Fitting a minibinder to a clostridial thioesterase domain

The surface we are looking at combines a loop near the target's N terminus, a helix with exposed hydrophobic side chains, and a neighbouring stretch rich in acidic residues. It belongs to a thioesterase domain-containing protein from Clostridia, and a 78-residue minibinder lays its first two helices across it.

Here is the target: MFFREPKNNGLDCRLFGTILTQNEECPYHNLLDMYIVELAPGEAVMELPTQKEHLNSMEAVHGGVTFSLLDTVMGIAVRTQNINCVTVEANINYLKPVLKSDNLIAIGKVVKLGKKIIVTEGLINNKEGEKVAVARGTYYNTGQFLAPPAYLIEE

And here is the starting binder: MDEEEVERLEKEIKRLIRMVAKALGDPERGEAIYDYLKAVFARIKEKAEKLGISEEELRALIERLANGGSIVAMFLSR

Predicted complex (target, then binder):
Amino acid sequence: MFFREPKNNGLDCRLFGTILTQNEECPYHNLLDMYIVELAPGEAVMELPTQKEHLNSMEAVHGGVTFSLLDTVMGIAVRTQNINCVTVEANINYLKPVLKSDNLIAIGKVVKLGKKIIVTEGLINNKEGEKVAVARGTYYNTGQFLAPPAYLIEE
Amino acid sequence: MDEEEVERLEKEIKRLIRMVAKALGDPERGEAIYDYLKAVFARIKEKAEKLGISEEELRALIERLANGGSIVAMFLSR
């Protein structure tokens, strides 16, 4: 459940390790406690355990936290395709308030893998499995994320 | 309050211990995620410091949670 070991579902192990490292070392991702749960080609799953620091003045989770998680999980889904990227546009529909004693599960998926433009979708469920937000995102390919290792080129 | 934060830290430490144990058993995969595990440990040290847990107390806690073993220290070598 919370603090699960990250699962590699089909990525090159160097790519997997690099994505995990970059997420763990990112100050903003650390600030929000965003953890990678699972990576697969074109797909990422993250979790965010809610904390008091995430709350707005009404003691619900701030919509910026939810948006940050969706943008991040969709961007990581692009990076699983070995694509470095920046966000061009992302939108969110907030469907249900989120409370402090919760765990957000975010899923990002590549919908269209274009040459320069990548379209993604994302959703967040609460710990009861209820959908709390959905998103669509557009990312721009800025280049190869990680060069393939020599042994993969030979095979 | 503090109890909850310590419990969360202990869960994070247990996760690190499990990942290190797997990394020790599979050297190629262990090498691939070495930097990630170092980053996880660095975050654990930072959280422990905020809770007033010294480096020596943290080391003892990690050893206790690892059933007396030094596998985290062995793997991450400092």

Every structure and outcome here is computed, and no affinity has been measured. We compare each variant with its parent, the best design up to that point.

We begin with K22→R in the binder's first helix, where the lysine packs against the target's E5 and forms a salt bridge. For this variant, we'd expect binding to be far weaker than the parent's. No reliable pose emerges. Arginine keeps the positive charge, so the contacts leave this loss unexplained.

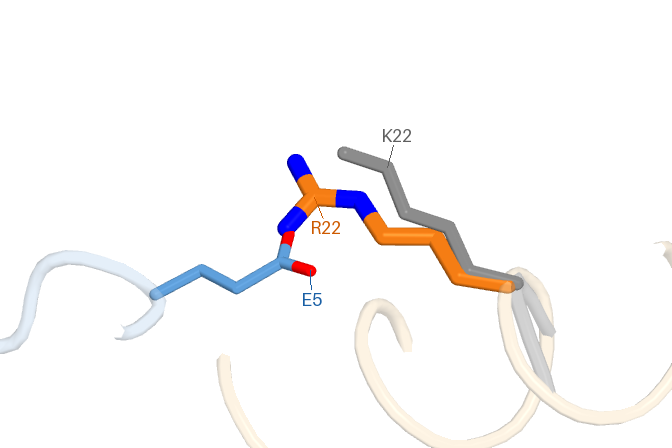
K22→R near target E5, overlaid on the parent's pose, with the old side chain gray, the new one orange and target residues blue. The close-ups each come from a single predicted structure, whose polar contacts are dashed; the text counts only contacts that most of the models share.

Next comes I33→S in the second helix, where isoleucine rests on the target's F16. The prediction is a much worse binder, with no dependable placement. Serine is small and polar, and probably cannot cover the aromatic ring as isoleucine does.

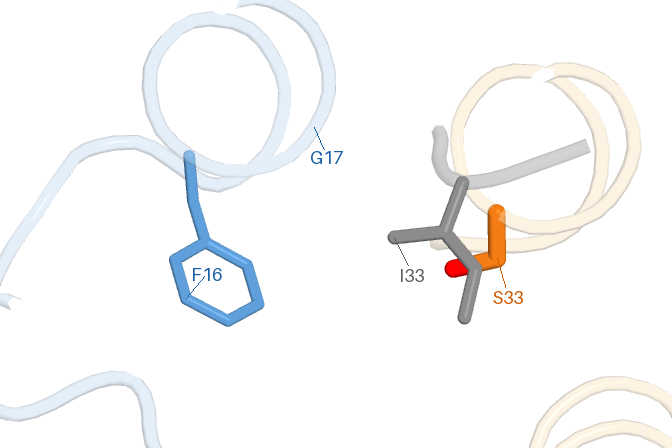
I33→S on the parent's pose, with target F16 and G17.

Further along that helix, A39→I replaces an alanine lying against the target's E24 and E25. Predicted affinity worsens. Isoleucine touches the same glutamates, while the binder's R43 loses its packing on the target's Y35. The added bulk may disturb the fit nearby.

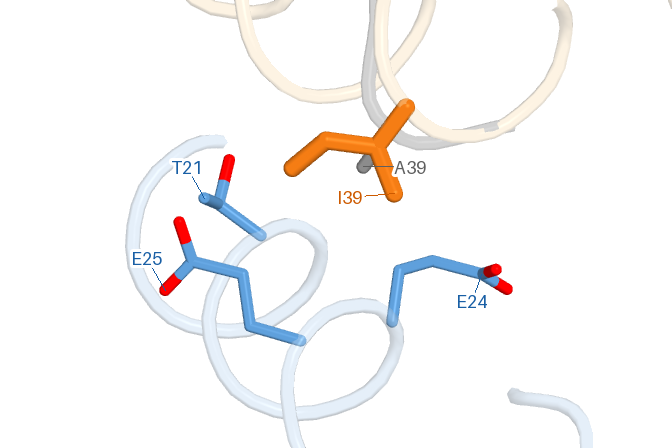
A39→I beside target T21, E24 and E25.

Now take M19→E with E46→K. The methionine packs on the target's E5, and E46 has no regular partner. When both are applied, contact with the target should weaken sharply. The model cannot settle on a pose. Putting a glutamate beside a glutamate is a plausible cause, though we cannot separate the mutations.

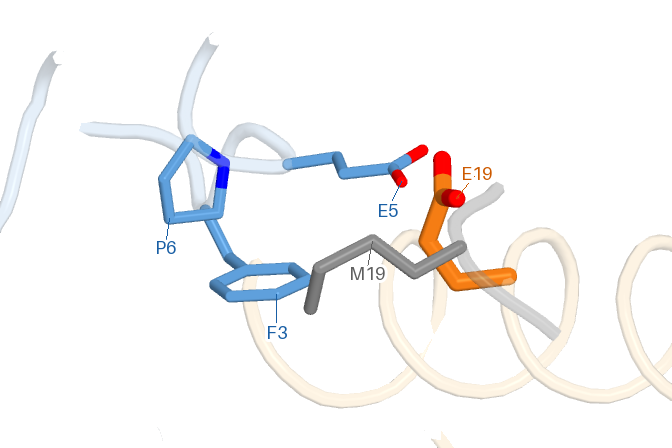
M19→E with target F3, E5 and P6.

Our next pair is K11→L and K47→P. K11 lies on the target's F3, while K47 makes a salt bridge to its D33 and a hydrogen bond to its Y35. With these mutations, the modelled association seems to deteriorate badly, leaving no trustworthy pose. Proline cannot make those polar contacts and tends to break helices, but the leucine may contribute too.

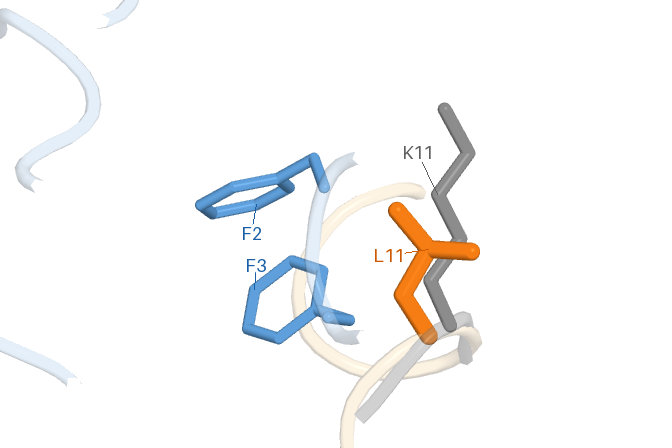
K11→L on the parent's pose, near target F2 and F3.

Then we have D35→L with Y36→M. The binder's D35 only grazes the target's T21, whereas Y36 nestles among P6, L20, T21 and E24 and hydrogen-bonds to the T21 backbone. All told, this variant is predicted to bind far more weakly. Its placement is uncertain. Methionine lacks tyrosine's ring and hydroxyl, which could matter, but either mutation might be responsible.

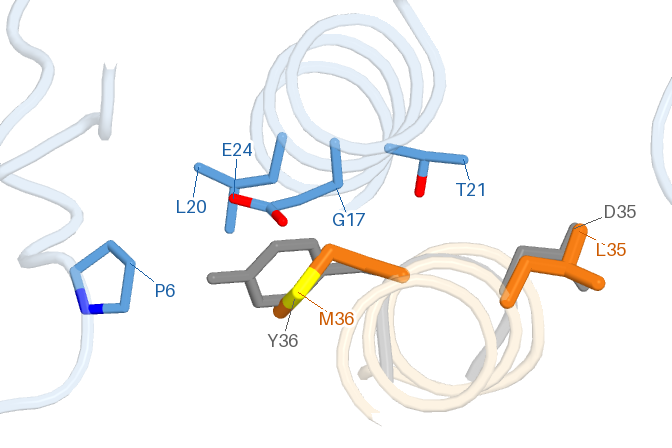
Y36→M and D35→L with target P6, G17, L20, T21 and E24.

D35→E changes that same lightly touching aspartate alone. Here we'd expect binding on par with the parent's, and the parent stays. Glutamate also just brushes the target's T21, so a longer side chain with the same charge appears to be tolerated.

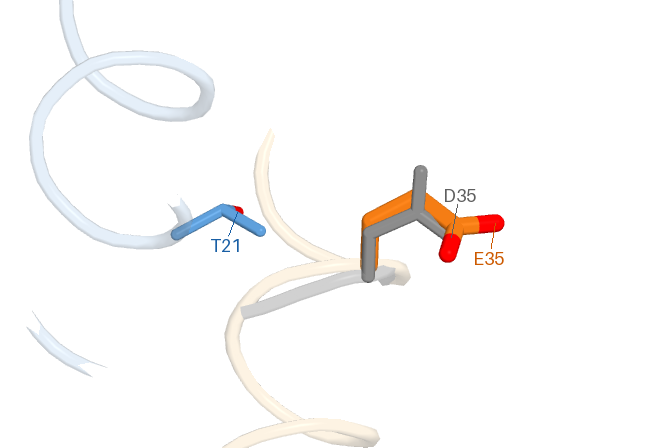
D35→E next to target T21.

Now K22→E comes with V40→N, replacing the lysine paired with the target's E5 and a valine that packs on its E24. The forecast is a far poorer binder. No convincing pose appears, so we cannot tell whether the charge reversal, the asparagine or their combination is at fault.

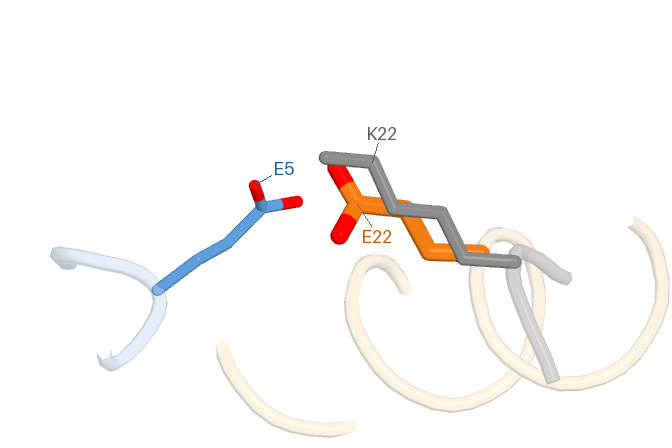
K22→E near target E5.

M19→Y with Y36→M changes the methionine on the target's E5 and the tyrosine among its P6, L20, T21 and E24. Computed affinity falls steeply, and the binder has no well-defined position. Both variants with methionine at 36 fare badly, which suggests that the tyrosine matters, although each carries another mutation.

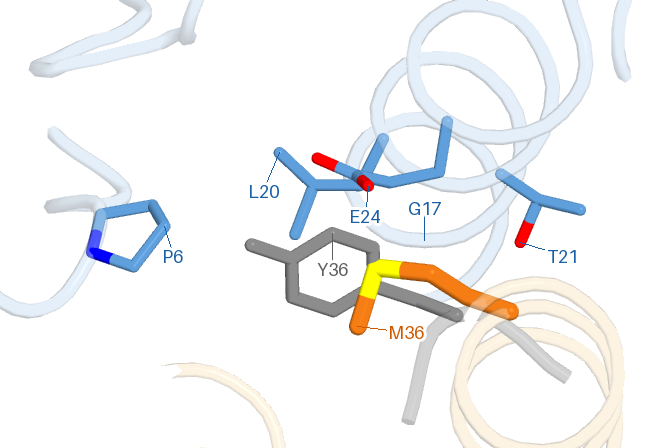
Y36→M with target P6, G17, L20, T21 and E24.

Consider A32→T with A42→R, both in the second helix. A32 touches the target's C13, and A42 makes no lasting contact. With both applied, contact with the target should strengthen, and this becomes the parent. Threonine reaches R14 as well as C13, and arginine forms a salt bridge with E25, though the binder's K22 stops packing on the target's E5. A long cation suits that acidic patch, but either new contact could account for the gain.

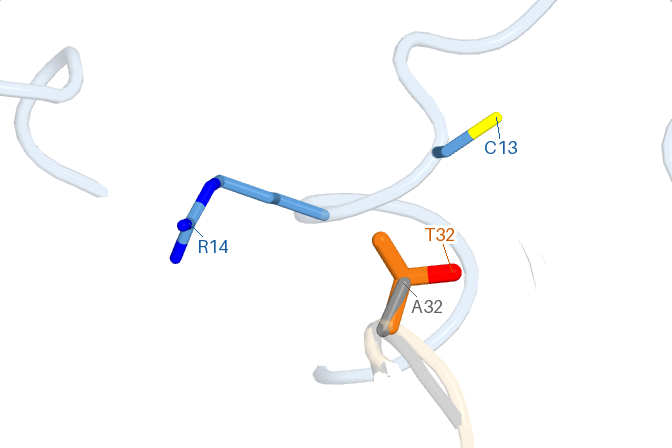
A32→T beside target C13 and R14.

On this parent we try R8→N and T32→L. R8 packs on the target's F2, pairs with D33 and hydrogen-bonds to Q51, while T32 touches C13 and R14. The modelled association seems to deteriorate. Leucine keeps threonine's partners, but asparagine merely skims the target's M1. The binder's R15 also loses a hydrogen bond to the target's R4 backbone, while Y36 gains packing on F3. Losing arginine's reach and charge is the likelier cause, though it is not isolated.

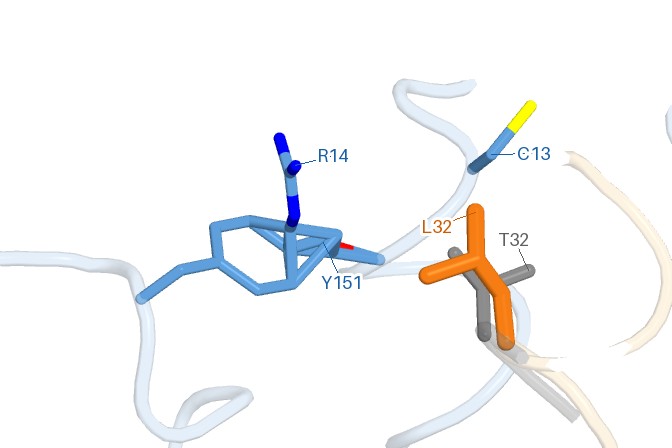
T32→L with target C13, R14 and Y151.

Next are M1→L and R43→H. The binder's M1 has no stable contact. R43 forms salt bridges with the target's E24 and D33, and both packs against and hydrogen-bonds to N30 and Y35. Taken together, the mutations are predicted to weaken binding. Leucine finds no steady partner either, and histidine manages only a hydrogen bond to E24 and packing on N30. Shorter and mostly uncharged, it probably cannot sustain arginine's network.

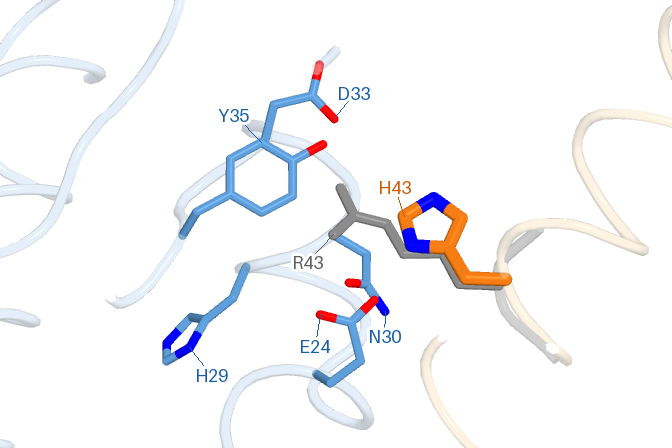
R43→H among target E24, H29, N30, D33 and Y35.

I33→A returns us to the isoleucine on the target's F16. For this variant, we'd expect binding far below the parent's. No credible pose is found. Alanine is nonpolar yet fares like serine, suggesting that this position needs hydrophobic bulk.

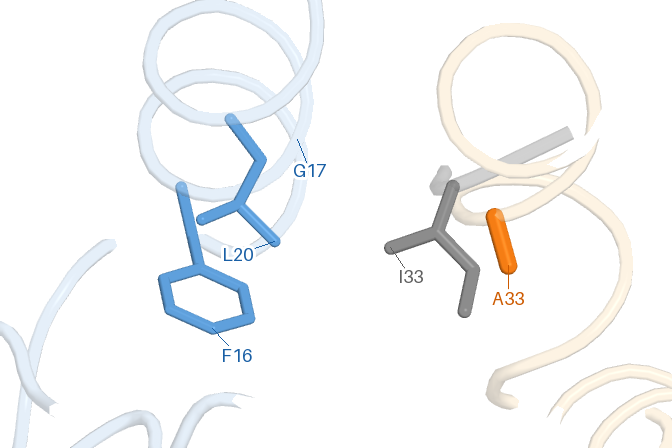
I33→A facing target F16, G17 and L20.

D35→L now comes alone, at the aspartate that grazes the target's T21. The model gives us a much worse binder, without a settled pose. Since glutamate is tolerated, an acidic or polar group may be needed, although so light a contact hardly explains the effect. This also means we cannot pin the earlier D35→L and Y36→M result on the tyrosine.

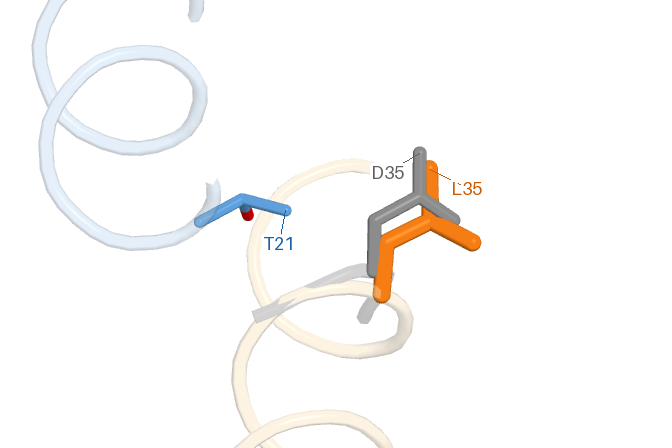
D35→L next to target T21.

E5→K changes the binder's own E5, in the first helix, which sits near the like-charged E53 of the target. Predicted affinity improves, and we carry the lysine forward. It forms a salt bridge with E53 and a hydrogen bond with Q51, which the binder's R8 gives up. The binder's E12 gains a hydrogen bond to the target's Y35, and M19 gains packing on P6. Turning repulsion into attraction is the likely reason.

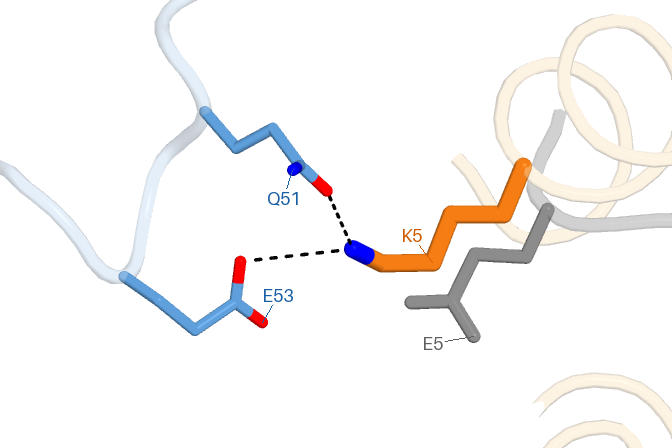
E5→K with target Q51 and E53.

Now we combine K22→E with V40→S. In the parent, K22 has its salt bridge to the target's E5, and V40 packs on E24. When these are applied, contact with the target should strengthen, so both are kept. E22 sits near the like charge of E5, and serine hardly touches E24. The binder's E12 now packs on the target's Y35, and R43 gains a hydrogen bond to the H29 backbone while losing its salt bridge to D33. Perhaps the smaller serine lets the helix resettle, but these contacts do not clearly explain the gain. The earlier K22→E variant differs in both its parent and residue 40, so neither mutation can take the credit.

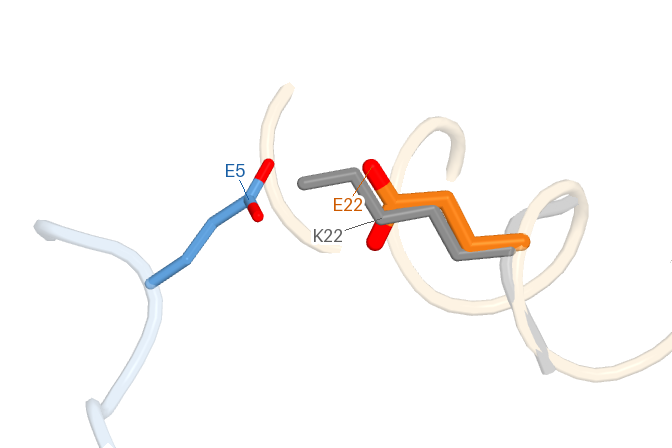
K22→E near target E5.

That gives us the best design of the run, carrying E5→K, K22→E, A32→T, V40→S and A42→R. It has a confidently modelled interface and is predicted to bind far better than the start.

Its sequence is: MDEEKVERLEKEIKRLIRMVAEALGDPERGETIYDYLKASFRRIKEKAEKLGISEEELRALIERLANGGSIVAMFLSR

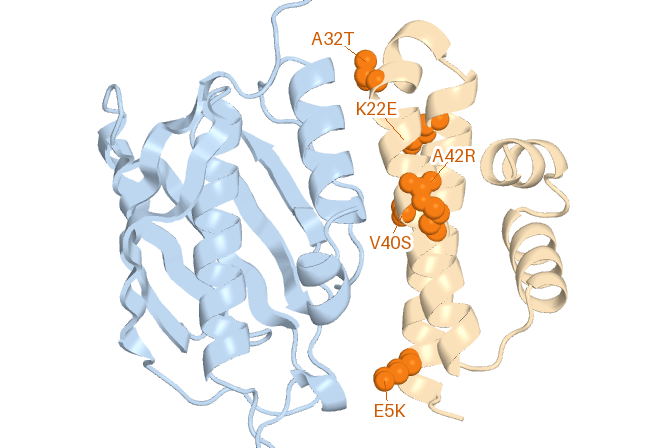
The final complex, with the target pale blue, the binder pale orange and side chains changed from the start as orange spheres.

So what does this target want? The predictions favor long, positive side chains facing its acidic residues: the binder's K5 at E53, R42 at E25, R43 at E24 and K47 at D33. In the final model, the binder's R18 also pairs with the target's E5, and R8, K11, E12 and R15 pack around F3. The predictions further favor a bulky hydrophobe at binder position 33, and are consistent with keeping Y36 against the target's L20 and T21, M19 against its P6, and threonine at 32 against its C13.

They favor an acidic residue at binder position 35 and little bulk at 39. They argue against shrinking I33, leucine at 35 and arginine at 22, and, less directly, against shortening R8 or R43 or putting proline at 47. Glutamate at 22 is supported only alongside serine at 40 in the improved parent, so even on this acidic surface, charge matching has to be checked position by position.